A leucine on a surface loop marked the site on this target, a RelE/ParE family toxin from a type II toxin-antitoxin system of Stenotrophomonas. The binder, a 118-residue nanobody, cradled it among small side chains. All structures and outcomes described here were computed, and none was measured.

The target sequence was: MIHDFAYGVGVKIYQVRITASAQGQLDAWEFEHSQKFDWSAADAYIDDFVEDARTLSDNPLRGTLVTVGGNVFRQITGLRTLCRISYDVDEDCAYVDVLDFRRASK

The starting nanobody was: QVQLQESGGGLVQAGGSLRLSCAASGSISSIAVFGWYRQAPGKEREFVAAIDSGGITAYADSVKGRFTISRDNAKNTVYLQMNSLKPEDTAVYYCAVDNPGEEYPIYWGQGTQVTVSS

A model of the two together, with the target as the first chain:
Amino acid sequence: MIHDFAYGVGVKIYQVRITASAQGQLDAWEFEHSQKFDWSAADAYIDDFVEDARTLSDNPLRGTLVTVGGNVFRQITGLRTLCRISYDVDEDCAYVDVLDFRRASK
Amino acid sequence: QVQLQESGGGLVQAGGSLRLSCAASGSISSIAVFGWYRQAPGKEREFVAAIDSGGITAYADSVKGRFTISRDNAKNTVYLQMNSLKPEDTAVYYCAVDNPGEEYPIYWGQGTQVTVSS
Repeated sequence: MIHDFAYGVGVKIYQVRITASAQGQLDAWEFEHSQKFDWSAADAYIDDFVEDARTLSDNPLRGTLVTVGGNVFRQITGLRTLCRISYDVDEDCAYVDVLDFRRASK
Repeated sequence: QVQLQESGGGLVQAGGSLRLSCAASGSISSIAVFGWYRQAPGKEREFVAAIDSGGITAYADSVKGRFTISRDNAKNTVYLQMNSLKPEDTAVYYCAVDNPGEEYPIYWGQGTQVTVSS
């Protein structure tokens, strides 16, 4: 909960949305993990990625601006998973769209 | 390029404390992120705590309020202070680092055993 005591100063909270492409990654990794372990373990594994993405509801502009092929987006390292999360911020509508999760190759 | 060495594990009674250390050597990025992860027998490795270069931390819900991650940048060492230990904390604890600027930026230590007896 916000503990800001100054009127007119508030923490802007963004709605974090996971795009169909990024959700497809999570679904594929959940299935992959369930084959190696079980569905409970796979669900817990994916929860960490979702929780890393959810941190973007607060101060998503902290992410590094990245340009690839003329497209600009932001990136953070998720602390729980150490994955790179690529996302866009719509400041006017207060949305964050998670575009991609990139797991470490090892 | 990067090597991680954990230490400080051992056998402790429930309610006790341990402090884990993770010494990093090699070419460590100034924006590297360090984390602690643990794996109990028959279970997969799970997140415990992490700290970024700016000192921002994250903790697994199961350890919040009991464990504290910290880092000493001068020594390239990361610590995990574990208080109020429970038998369910029994696991091998691994240190990991995300070292940006490399093709394979994640490095893992060999692990240190923590055993909490009831």

Numbering runs sequentially along each chain, not by an antibody scheme. At the outset, binder V33, A50 and A58 surrounded that leucine, target L79. Binder F47 and Y59 met target R80, binder Y37 and I106 rested on target L82, and binder D98 formed a salt bridge with target R84. Each variant was made from the best design so far, the incumbent, and judged against it. All substitutions were in the binder.

V33F enlarged the CDR1 valine lying against target L79. Following this substitution, the complex showed impaired predicted binding. No reliable pose emerged, but a phenyl ring may have been too bulky for the space beside the leucine.

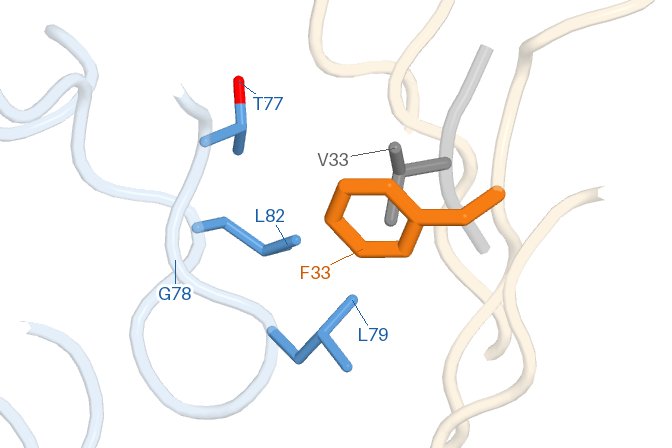
V33F is shown with the old side chain in gray, the new in orange, and target T77, G78, L79 and L82 in blue. The close-ups each come from a single predicted structure, whose polar contacts are dashed; only those that persist from model to model count as bonds in the text.

A96Y replaced an alanine at the base of CDR3 that grazed target L82. The computed effect on binding was a large reduction. The variant could not be placed with confidence, perhaps because there was little room for a tyrosine.

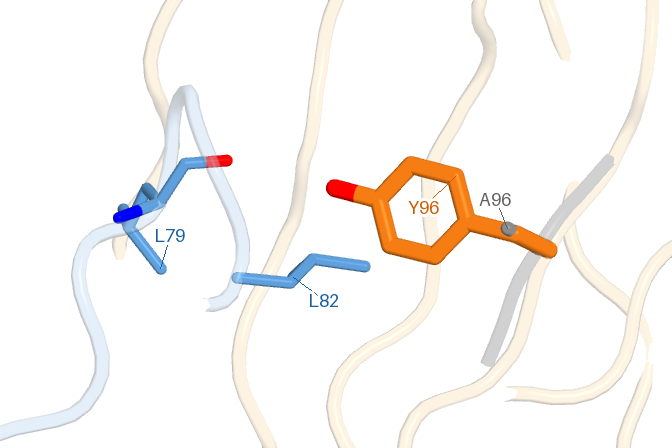
A96Y is overlaid on the earlier pose, beside target L79 and L82.

V33I and A50V enlarged CDR1 and CDR2 residues that both touched target L79. The pair appeared to impair modelled binding severely. No dependable pose was found; the added bulk plausibly narrowed the hollow that received the leucine.

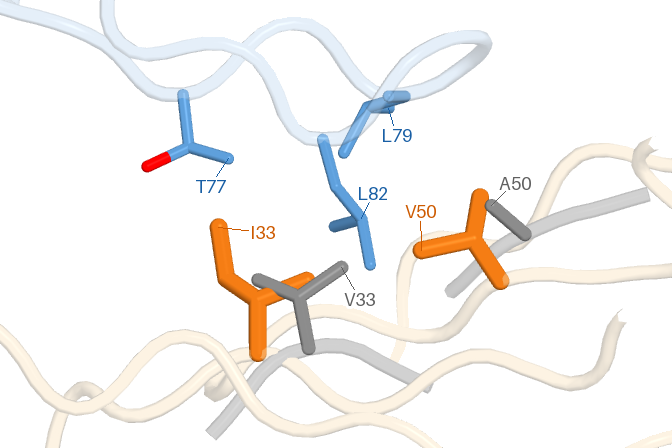
V33I and A50V are shown with target T77, L79 and L82.

P100G and Y104L altered CDR3, where the proline had no stable contact and the tyrosine brushed target S105. With both in place, predicted affinity roughly held, and the starting design was kept. Binder L104 lay against target R84, which G100 grazed, while the backbones of binder G101 and E102 gained hydrogen bonds to target R84 and R102, respectively. These new contacts brought no evident net benefit.

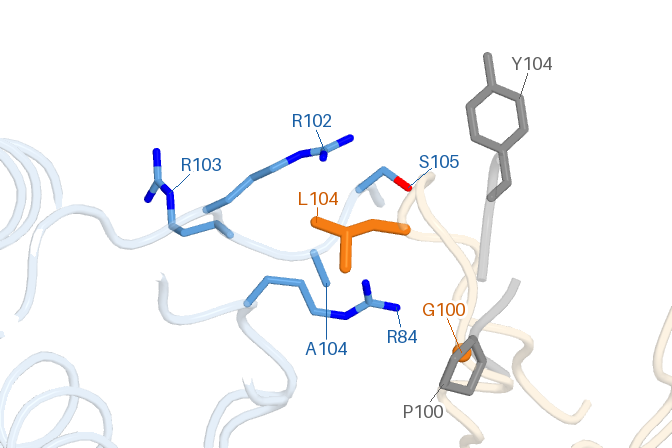
P100G and Y104L are shown near target R84 and R102 to S105, with the old binder overlaid on the new pose.

I56V shortened a CDR2 residue at the fringe of target L79. The variant was classed as about neutral for predicted affinity and was not retained. Valine made the same marginal contact, suggesting that the lost methyl group had contributed little.

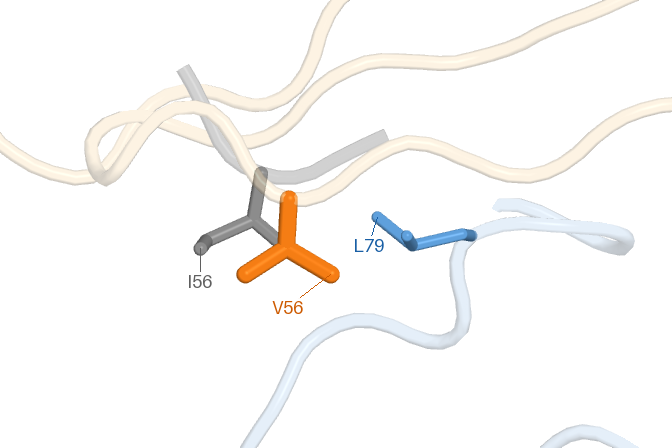
I56V is shown beside target L79.

I56M and P100G changed that same fringe isoleucine and the unengaged CDR3 proline. Following these substitutions, the complex showed improved predicted binding, and the variant became the incumbent. Binder M56 settled on target L79, and binder V33 reached target T77. Although G100 only grazed target R84, the binder's G101 backbone hydrogen-bonded to it, and binder Y104 bonded to the backbone of target L82. Methionine's reach and glycine's flexibility may both have helped, but neither was tested alone.

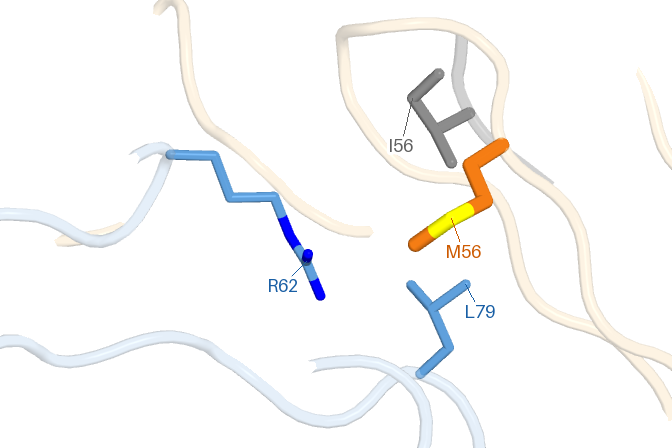
I56M is shown with target R62 and L79.

V33A and Y104R came next. The valine now touched target T77, L79 and L82, while the tyrosine lay along target C83, R84 and R102 to A104, hydrogen-bonding to the backbone of L82, R84 and R102. Judged against the incumbent, the effect was a reduction in predicted binding. A33 scarcely reached target L79, and R104 scarcely reached target R84. Lost packing at either position could have been responsible, as could placing a positive charge among arginines.

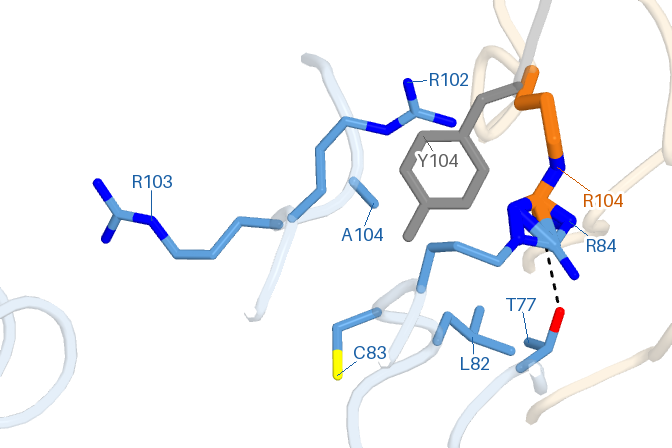
Y104R is shown with target T77, L82 to R84 and R102 to A104.

V33L lengthened the valine seated among target T77, L79 and L82. It appeared to impair binding in the model. Leucine kept the contacts with target T77 and L79 but lost L82, suggesting that valine's shape mattered as well as its hydrophobicity.

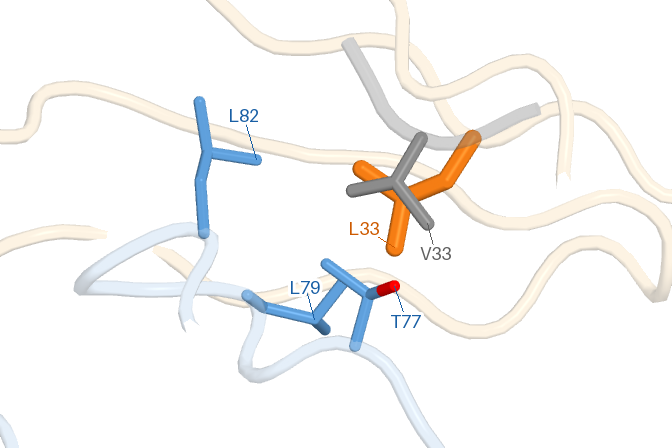
V33L is shown among target T77, L79 and L82.

V33I and I106F enlarged that valine and a CDR3 isoleucine resting on target L82 and A104. When both were introduced, predicted affinity fell sharply. The pose was uncertain, so crowding around target L82, which both old residues touched, remained a conjecture.

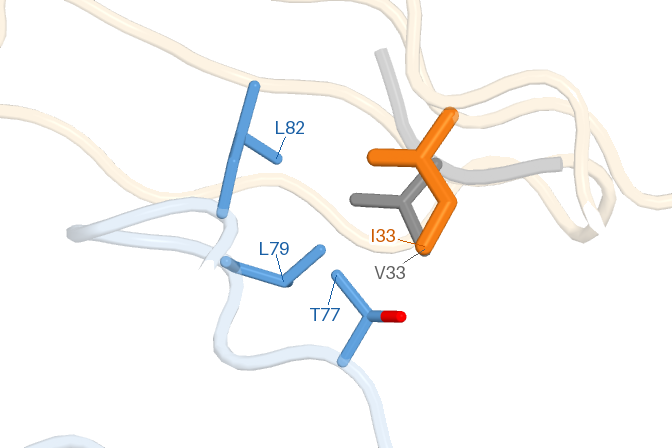
V33I is shown with target T77, L79 and L82.

G100D put an acid in place of the CDR3 glycine that skirted target R84. The prediction classed it as affinity-reducing. D100 formed a salt bridge with that arginine, but binder G101 lost its hydrogen bond to it, and binder Y104 lost its hold on target C83 and the L82 backbone. The ion pair apparently failed to repay the loss of a loop shape that glycine allowed.

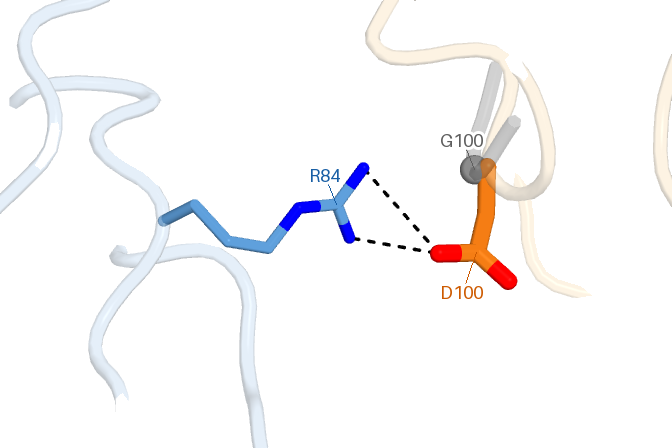
G100D is shown beside target R84.

Y104K replaced the tyrosine lying across target L82 to R84 and R102 to A104. Following the substitution, modelled binding was weaker. Lysine made only glancing contact with target R84, although the binder's G100 backbone gained a hydrogen bond there. A flexible cation was probably a poor substitute for a broad ring on this arginine-rich surface.

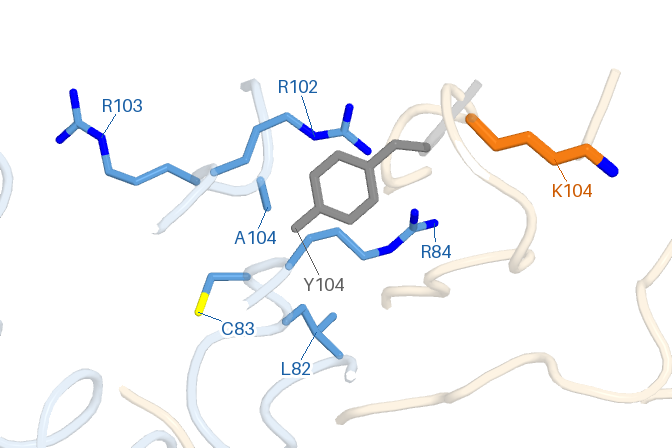
Y104K is shown with target L82 to R84 and R102 to A104.

S53G and A58D changed CDR2, where the serine had no lasting contact and the alanine touched target L79. The effect on predicted binding was a large improvement, and both were carried forward. G53 remained unengaged, whereas D58 lay against target L79 and R80 and formed a salt bridge with the latter, despite the nearby negative charge of target D52. Binder Y37 and Y104 gained hydrogen bonds to the backbones of target R80 and A104, respectively. The salt bridge offered the readiest explanation, though a contribution from glycine could not be excluded.

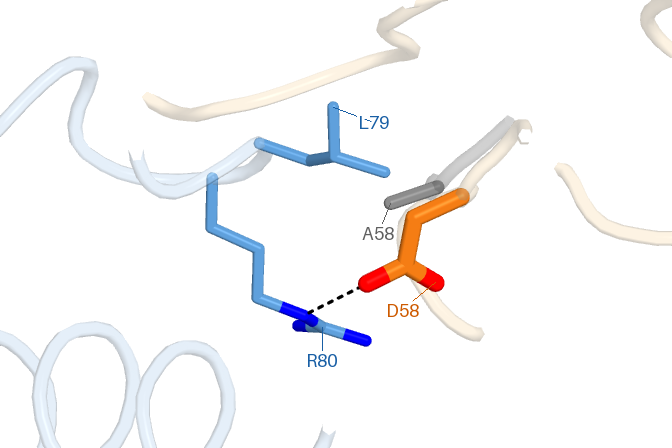
A58D is shown with target L79 and R80.

D52L and Y104T replaced the binder's own D52, a CDR2 residue at the edge of target L79, and the tyrosine bonded to the backbone of target L82, R84, R102 and A104. Together they appeared to impair computed binding greatly. No trustworthy pose resulted. Threonine was probably too short to stand in for tyrosine, but the leucine may also have done harm.

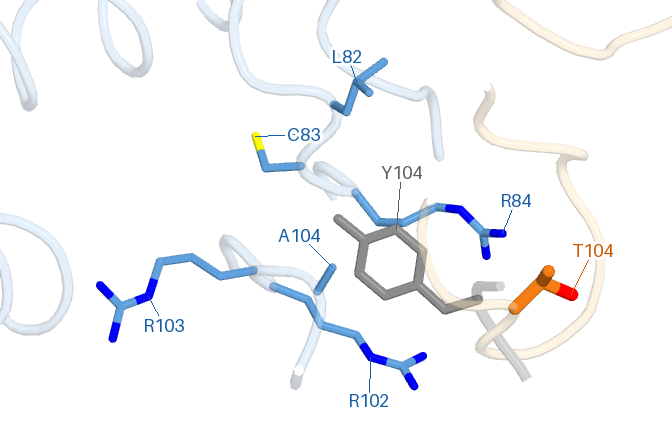
Y104T is overlaid on the earlier pose, with target L82 to R84 and R102 to A104.

P105F replaced a CDR3 proline that lightly brushed target R84. With phenylalanine in place, predicted affinity rose, and this variant became the incumbent. F105 itself made no persistent contact. Binder V33 renewed its packing on target L79, while binder Y104 lost its bond to the target R84 backbone and binder I106 left target A104. These contacts did not explain the gain.

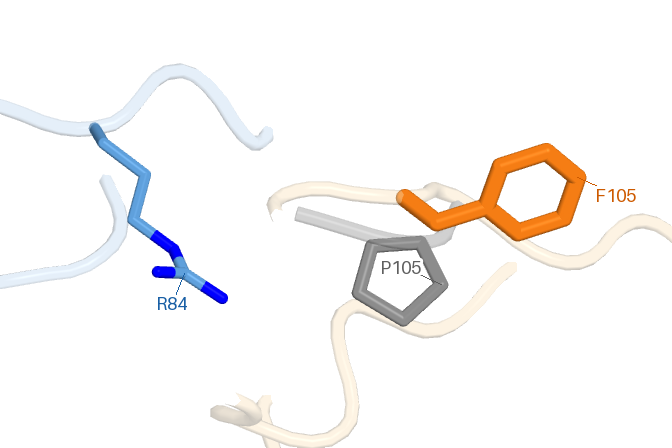
P105F is shown near target R84.

D58S and D98K removed the acids paired with target R80 and R84; D98, in CDR3, had also hydrogen-bonded to target T77. The computed classification was strongly affinity-reducing. S58 kept only target L79, and K98 touched target L82 while bringing its positive charge close to R84. Binder I106 regained target A104, but binder Y104 lost its bond to the target L82 backbone. Lost charge complementarity was the likely cause.

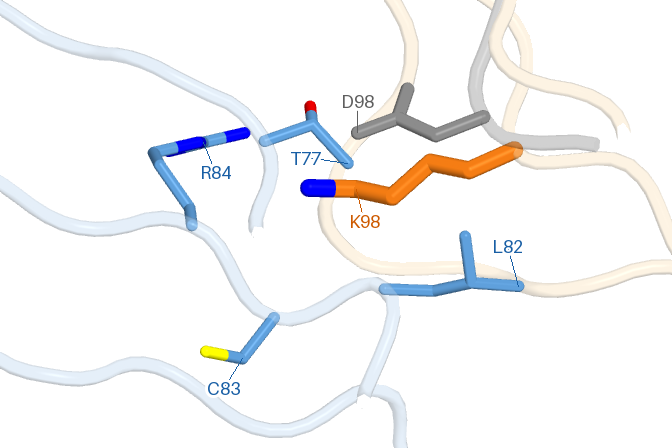
D98K is shown with target T77, L82, C83 and R84.

A32D and D58S changed a CDR1 alanine with no regular contact and the aspartate bridging to target R80. Following these substitutions, the complex showed much poorer predicted binding. D32 hardly reached target T77, while S58 kept target L79 and hydrogen-bonded to R80. Binder Y37 gained a bond to the target L79 backbone, and binder I106 touched target A104. A neutral hydrogen bond may not have replaced the salt bridge, although the added acid could have carried its own cost.

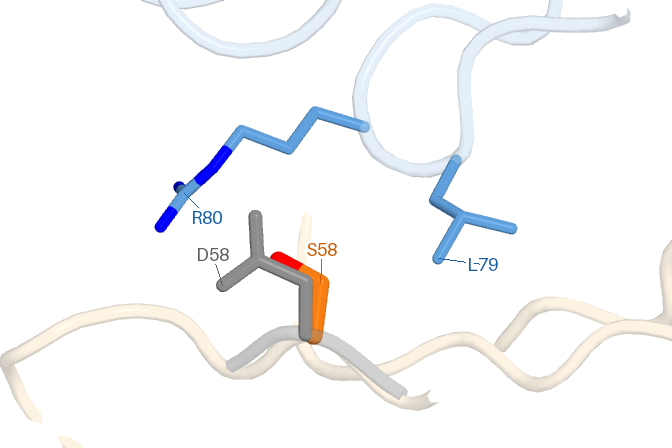
D58S is shown with target L79 and R80.

Y59L and Y104L replaced a CDR2 tyrosine whose backbone bonded to target R80 and the CDR3 tyrosine bonded to the backbone of target L82 and A104. Relative to the incumbent, predicted binding was reduced. L59 preserved its backbone bond, and binder E102 gained one to target R102. L104 still covered target R84 and R102 to A104 but lacked the tyrosine's hydrogen bonds, a plausible though unisolated source of the decline.

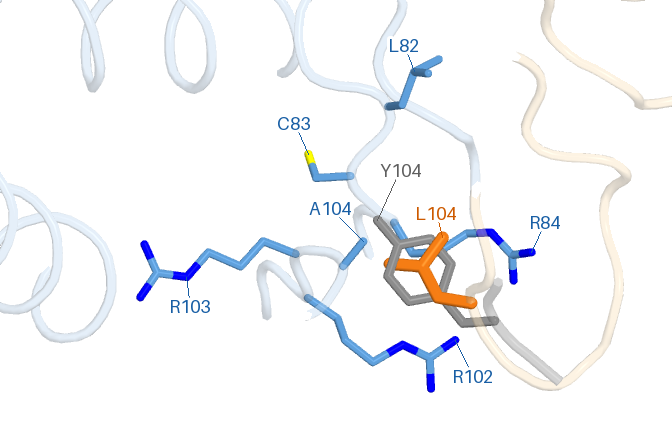
Y104L is shown with target L82 to R84 and R102 to A104.

A96V and G100D enlarged CDR3 residues that only skimmed target L82 and R84, respectively. They appeared to weaken modelled binding markedly. V96 pressed on target L82 and binder F105 reached target K106, while D100 formed no salt bridge this time. The contacts gave no clear reason, but the result agreed with earlier signs that both positions suited small residues.

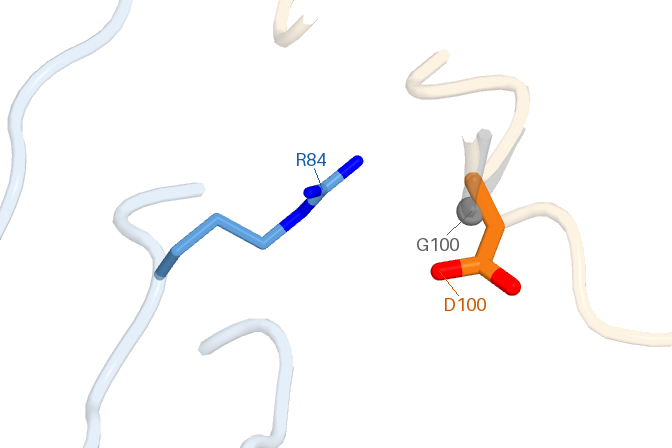
G100D is shown near target R84.

D58I and D98H replaced the aspartates that formed salt bridges with target R80 and R84. When both were introduced, predicted affinity dropped steeply. No reliable pose was available, but neither isoleucine nor histidine could offer the negative charge that these arginines seemed to favor.

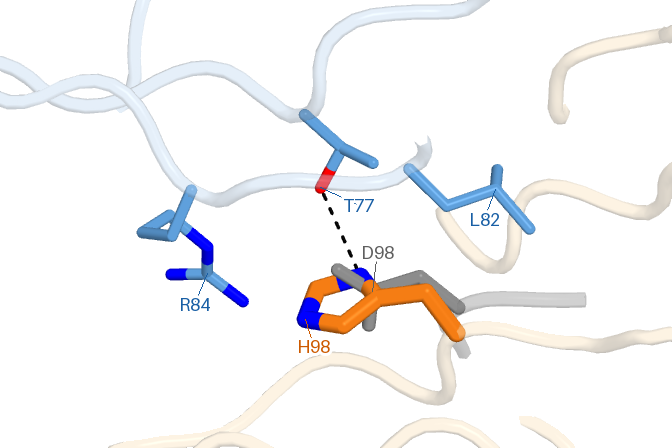
D98H is shown with target T77, L82 and R84.

The best design overall carried S53G, I56M, A58D, P100G and P105F, and its predicted binding was far better than that of the starting nanobody.

Its sequence was: QVQLQESGGGLVQAGGSLRLSCAASGSISSIAVFGWYRQAPGKEREFVAAIDGGGMTDYADSVKGRFTISRDNAKNTVYLQMNSLKPEDTAVYYCAVDNGGEEYFIYWGQGTQVTVSS

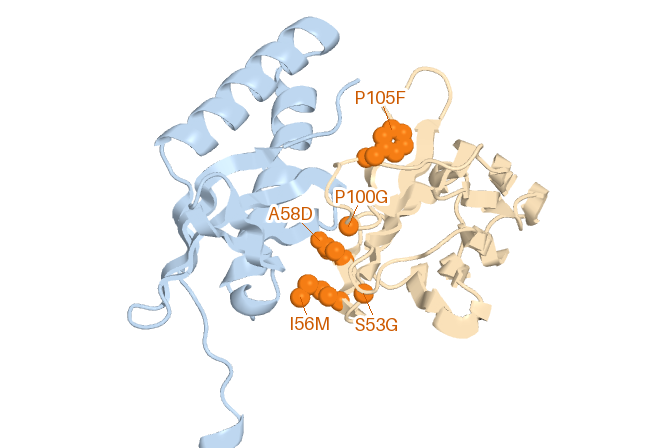
The final complex is shown with the target in pale blue, the binder in pale orange and the side chains that differ from the start as orange spheres.

Taken together, the predictions favored a closely fitted hydrophobic surface around target L79 and L82, flanked by acids facing the target's arginines. Binder V33, A50 and M56 enclosed the first leucine, and binder Y37 and I106 covered the second. Every variant that replaced V33, whether with a larger or a smaller residue, fared worse. Aspartates at binder positions 58 and 98 complemented target R80 and R84, although their value was inferred only from paired substitutions. Framework residues E44, against target H33 and F37, and F47, against target R80, also belonged to the interface but were never varied.

In CDR3, the predictions favored glycine at 100, phenylalanine over proline at 105, and tyrosine at 104, which combined broad packing with hydrogen bonds to the target backbone. Replacing that tyrosine was tolerated only in the starting design, alongside P100G, before it had become engaged. The changes to avoid were added bulk at binder positions 33 and 96, positive charge at 98 or 104, loss of the interfacial aspartates, and an acid at 100, even when it offered a new salt bridge.